The target is FAD assembly factor SdhE from Shewanella oneidensis.

Target sequence: MELMNIARVRWACRRGMLELDVLFQPFVDNVYQDLSDEDKVLFIRLLECEDPELFAWFMGHEVCPDPELARMVVQVRGRAAP

Starting nanobody, numbered sequentially along the chain: EVQLVESGGGLVQPGGSLTLSCAASGFSITYYIMAWYRQAPGKKRELVAFILLLGGAKYMDSVKGRFTISRDNAKNSVYLQMNSLRAEDTAVYYCAAEDVITGEDSWGQGTLVTVSS

The predicted pose of the binder on its target:
Amino acid sequence: MELMNIARVRWACRRGMLELDVLFQPFVDNVYQDLSDEDKVLFIRLLECEDPELFAWFMGHEVCPDPELARMVVQVRGRAAP
Amino acid sequence: EVQLVESGGGLVQPGGSLTLSCAASGFSITYYIMAWYRQAPGKKRELVAFILLLGGAKYMDSVKGRFTISRDNAKNSVYLQMNSLRAEDTAVYYCAAEDVITGEDSWGQGTLVTVSS
Repeated sequence: MELMNIARVRWACRRGMLELDVLFQPFVDNVYQDLSDEDKVLFIRLLECEDPELFAWFMGHEVCPDPELARMVVQVRGRAAP
Repeated sequence: EVQLVESGGGLVQPGGSLTLSCAASGFSITYYIMAWYRQAPGKKRELVAFILLLGGAKYMDSVKGRFTISRDNAKNSVYLQMNSLRAEDTAVYYCAAEDVITGEDSWGQGTLVTVSS
């Protein structure tokens, strides 16, 4: 079994905002390695968004205008719940 | 052959500027998170900055506002613009590439930056 090195991806998940950290940290630790190639790239694209945008999307205050990123938002939110 | 080659290091006075370059060959950097690390004598190697696939950049606290990482996928290269250099920035600077699909890391051989009056 090959373990994937994701140290920089994991760093990008550390936002310093509790509401985002509690979603991103479990996802990157437990789900990211098993994503398809396309979804790994999509997750990295999501991490490139600004914290205010991410917060608004994850809290449901706004809808992400990019359909692919919106799908990833749903995926991250669902995977972070126990 | 997968290779990362750093250049642009040298001796500079405090407050000065340098631009480091990293040219990749044998692979495309398109799906790689590109990073700069540095290692001062007797210290652990530390992550300085990295840049995501679409240009999103992260920096260690001590270089924020002074250093800028950028990538040019068409030239297969990544850069580190270093401004307002300080003595504590003296180190060998390494370029690194992380394949976001496999997690494999590739490393350059390093370029020396010396900040001294």

All structures and binding effects described here are computed predictions, and none has been measured.

Round 1 makes two substitutions in the binder's CDR3 loop, T102S and G103S. Thr102 only grazes target Met4, and Gly103 grazes target Met4 and Asn5. Predicted binding is essentially unchanged, so the starting design remains the baseline, the best design so far. Ser102 makes no lasting contact, while Ser103 rests against target Leu3 and hydrogen-bonds to Asn5. Losses elsewhere, including a backbone hydrogen bond from binder Val100 to target Tyr32, may cancel these gains.

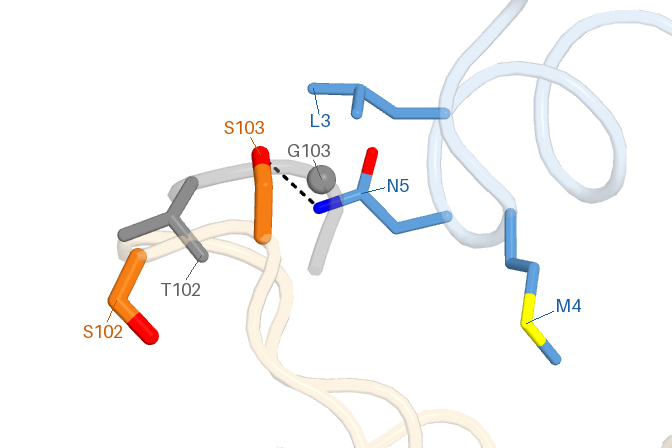
G103S and T102S, with old side chains in gray, new ones in orange, and target Leu3, Met4 and Asn5 in blue. These views use one predicted model apiece and draw its polar contacts as dashes; the discussion ignores those that don't recur across predictions.

Round 2 tries I101W and D105M, also in CDR3. Ile101 lies against target Asp37, while Asp105 hydrogen-bonds to target Asn5 and forms a salt bridge with Arg8. The variant is less likely to bind, by the model. It cannot be placed reliably on the target, so its contacts are unknown. Tryptophan may be too bulky, and methionine cannot pair with a charge, but their effects cannot be separated.

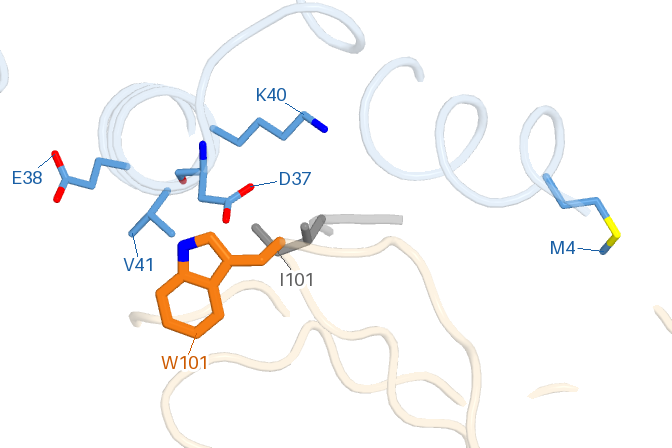
I101W near target Asp37, Lys40 and Val41.

Round 3 combines L54H in CDR2 with E98I in CDR3. Leu54 touches target Glu48 and hydrogen-bonds to it through the backbone. Glu98 lies against target Arg8 in a salt bridge. Predicted binding is weaker, and no dependable complex emerges. One plausible cause is that isoleucine deprives the arginine of an acidic partner, although the histidine may contribute.

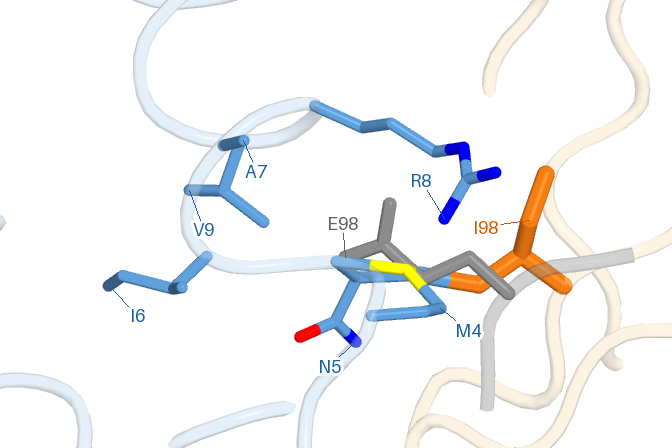
E98I near target Met4, Asn5 and Arg8.

Round 4 introduces L52E in CDR2 and T102L, G103L and D105Y in CDR3. Leu52 contacts target Ala12, Ile44 and Glu48. Thr102 and Gly103 skim target Met4, and Asp105 engages target Asn5 and Arg8. By the model, this design is less likely to bind, and its position is uncertain. Glutamate at 52 would replace hydrophobic packing with a negative charge beside target Glu48, and the larger CDR3 side chains could add crowding.

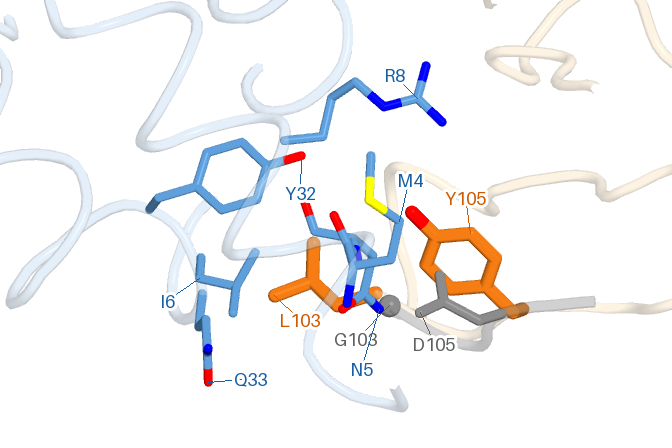
D105Y and G103L near target Met4, Asn5, Arg8 and Tyr32.

Round 5 spans the three CDRs with A35W, F50W, L52K and E98L. Ala35 brushes target Arg8, and Phe50 sits against target Arg8, Trp11 and Ala12. Leu52 meets target Ala12, Ile44 and Glu48, and Glu98 pairs with target Arg8. The result is weaker predicted binding, with no trustworthy geometry. Adding bulk around the arginine while removing a neighboring negative charge is a possible reason, though no single substitution can be blamed.

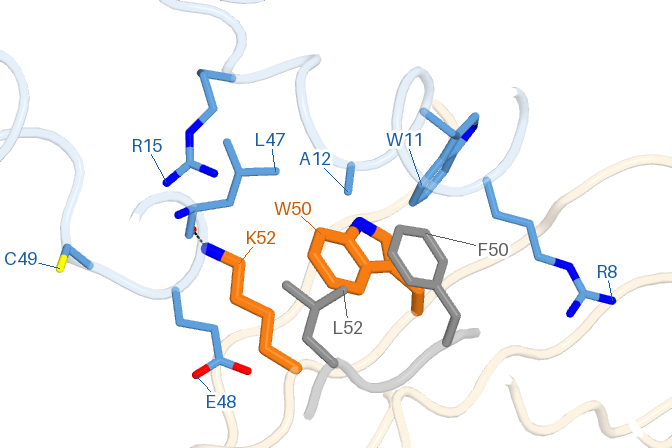
L52K and F50W near target Arg8, Trp11, Ala12 and Glu48.

Round 6 makes K58R in CDR2 and D99G, I101S and D105T in CDR3. Lys58 sits near the like charge of target Arg15, and Asp99 has no stable contact. Ile101 touches target Asp37, and Asp105 bonds to target Asn5 and Arg8. Predicted binding is stronger, and all four substitutions enter the baseline.

Arg58 now lies against target Trp11, though still near Arg15. The backbones of binder Gly99 and Val100 hydrogen-bond to target Asn5. Ser101 keeps the contact with target Asp37, and Thr105 meets target Met4. Arginine's flat guanidinium group suits an aromatic neighbor, and glycine may let the loop settle closer, but the credit belongs to the set. The Asp105 salt bridge is evidently dispensable in this combination.

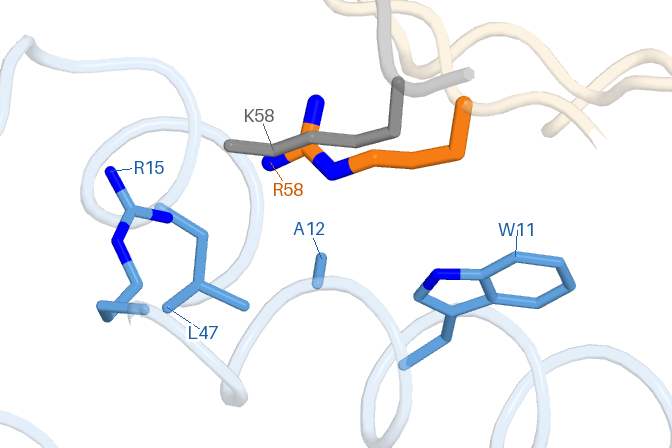
K58R near target Trp11 and Arg15.

Round 7 tests R58M and T105L. Arg58 contacts target Trp11 near Arg15, and Thr105 contacts target Met4. The variant is far less likely to bind than the new baseline, by the model, and has no reliable placement. Relieving the charge repulsion is apparently not enough. Arginine may suit the tryptophan better, or leucine may fit poorly at 105.

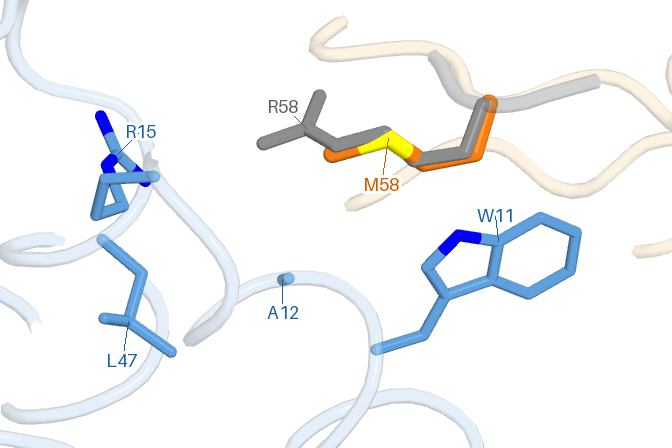
R58M near target Trp11, Ala12 and Arg15.

Round 8 pairs L52K with G103N. Leu52 rests on target Ile44 and Glu48, while Gly103 skims target Glu2, Leu3 and Asn5. Predicted binding is much weaker, and the contacts cannot be assigned. Designs with either charge at 52 have now lost ground, which suggests a need for a hydrophobic residue, although each carries other substitutions too.

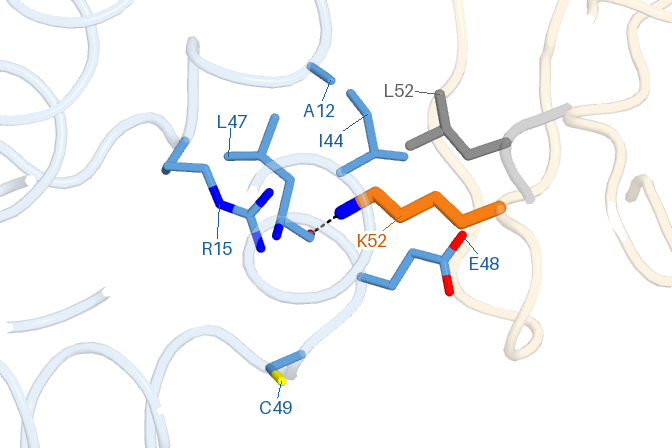
L52K near target Ile44 and Glu48.

Round 9 makes G99S and S101I, the latter restoring the starting residue. The Gly99 backbone bonds to target Asn5, and Ser101 touches target Asp37. This design is less likely to bind, by the model. Ile101 still meets target Asp37, but Ser99 loses the hydrogen bond, and binder Arg58 trades target Trp11 for a hydrogen bond to the Ala12 backbone. Glycine may permit a loop shape that serine disfavors.

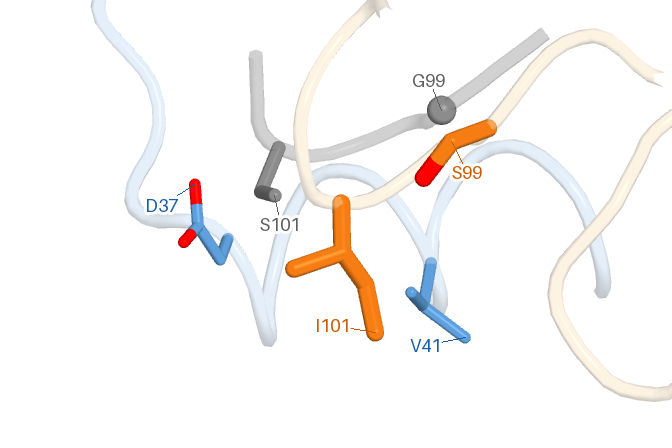
S101I and G99S, with target Asp37 and Val41.

Round 10 tries Y31W in CDR1 and Y59I in CDR2. Tyr31 lies against target Val41, and Tyr59 has only slight contact with target Trp11. Predicted binding comes out weaker. Without a dependable structure, the contacts offer no explanation.

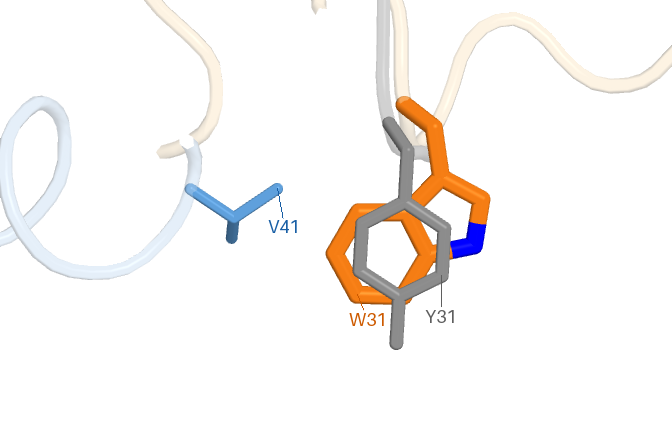
Y31W beside target Val41.

Round 11 changes neighbors in CDR2 with L53F and L54K. Leu53 contacts target Val41 and Ile44, Leu54 contacts target Arg45 and Glu48, and both backbones hydrogen-bond to that glutamate. Predicted binding is far stronger, and both substitutions join the baseline.

Phe53 spans Val41, Ile44 and Arg45 on the target helix, Lys54 lies against target Glu48, and the backbone bonds persist. Binder Val100 moves from target Asn5 and Ile44 to Asp37 and Val41. The broad ring probably covers the helix better than leucine does. Lysine may also complement the glutamate's charge, though no salt bridge is modelled, and neither substitution is tested alone.

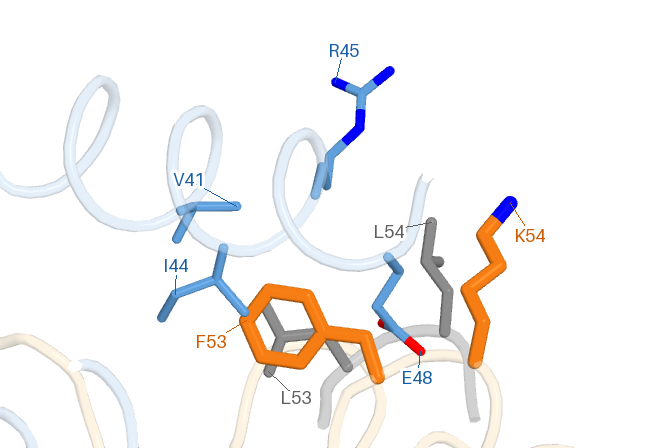
L53F and L54K with target Val41, Ile44, Arg45 and Glu48.

Round 12 introduces F50W, R58M, S101N and G103R. Phe50 contacts target Arg8 and Trp11, and Arg58 shares that tryptophan. In this baseline Ser101 hydrogen-bonds to target Asp37, and Gly103 has no lasting partner. By the model, the variant is much less likely to bind. Trp50 and Met58 keep the same packing partners, but Asn101 only brushes target Asp37 and Arg103 finds no partner. Binder Glu98, Thr105 and Trp107 lose target Met4, although binder Tyr37 gains it. The lost hydrogen bond and a displaced CDR3 may account for part of the drop.

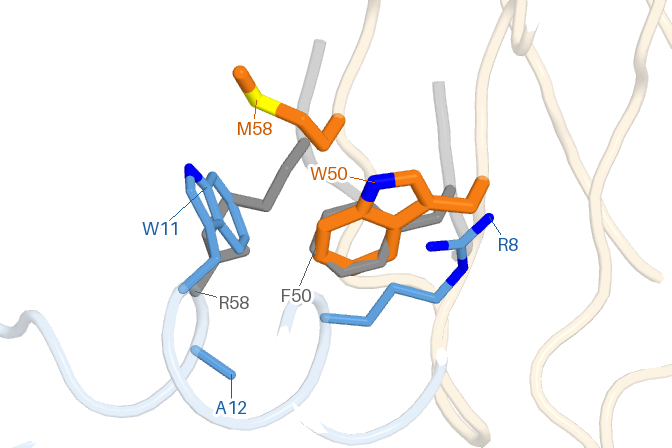
F50W and R58M with target Arg8, Trp11 and Ala12.

Round 13 makes S101K and G103H, replacing the serine bonded to target Asp37 and the unengaged glycine. Predicted binding is weaker. Lys101 touches target Asp37 without a hydrogen bond or salt bridge, and His103 hydrogen-bonds to target Glu2. Binder Val100 shifts from target Asp37 and Lys40 to Ile44. A short, well-placed hydroxyl may serve this site better than a long side chain of complementary charge.

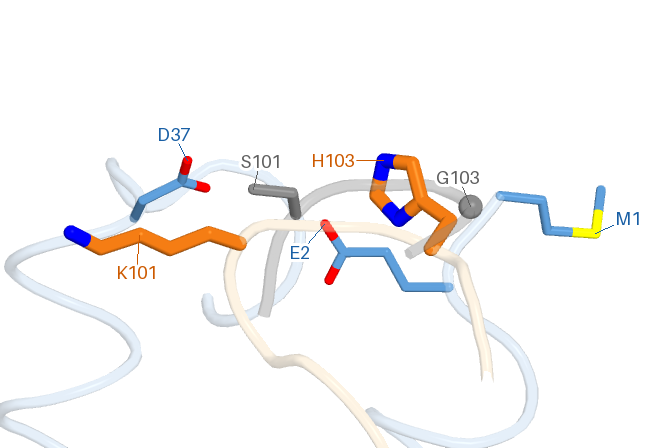
G103H and S101K with target Met1, Glu2 and Asp37.

Round 14 combines G56T in CDR2 with E104D in CDR3. Gly56 bonds to target Glu48 through its backbone, and Glu104 has no stable contact. The design is more likely to bind, by the model, and both substitutions are kept. Thr56 retains the backbone bond, adds a side-chain hydrogen bond to target Glu48 and nestles against it. Asp104 remains unengaged, so threonine is the likelier contributor, though an indirect effect on CDR3 is possible.

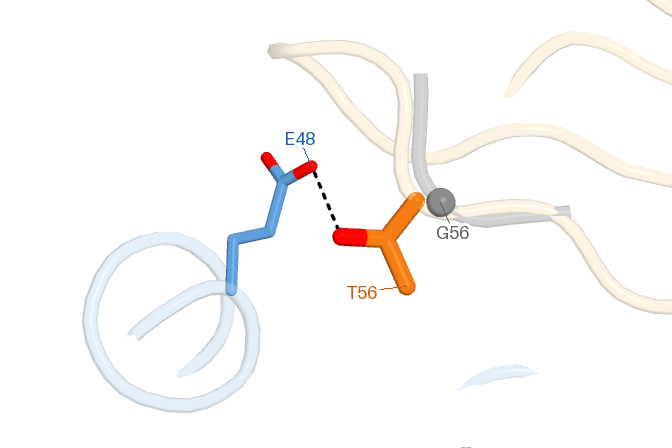
G56T beside target Glu48.

The best design overall is that of round 14, carrying L53F, L54K, G56T, K58R, D99G, I101S, E104D and D105T. Its predicted binding is far stronger than the starting design's, and its interface is modelled with moderate confidence.

Final sequence: EVQLVESGGGLVQPGGSLTLSCAASGFSITYYIMAWYRQAPGKKRELVAFILFKGTARYMDSVKGRFTISRDNAKNSVYLQMNSLRAEDTAVYYCAAEGVSTGDTSWGQGTLVTVSS

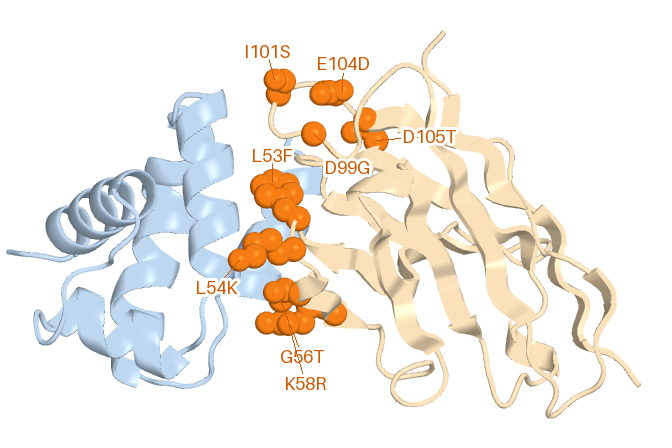
The final complex, with the target in pale blue, the binder in pale orange and the side chains that differ from the start as orange spheres.

Against SdhE, the predictions favor a binder that engages two helical patches. At the patch around target Glu48, the backbone of binder positions 53 to 56 hydrogen-bonds to the glutamate, supported by lysine at 54 and a small hydroxyl side chain at 56. Binder Tyr31, a hydrophobic Leu52 and an aromatic Phe53 cover target Val41 and Ile44, while binder Val100 and a small, polar Ser101 meet target Asp37.

At the patch around target Arg8 and Trp11, the predictions favor an acidic residue at binder position 98, phenylalanine at 50 and arginine at 58, backed by binder Ile33 and the framework residues Tyr37 and Leu47. They also favor a flexible glycine at 99 and a compact threonine at 105. They disfavor charge at 52, hydrophobic replacements at 98, tryptophan at 31 or 50, methionine at 58, and large side chains at 101, 103 or 105. Because every round changes several residues, each of these preferences is an inference from combinations.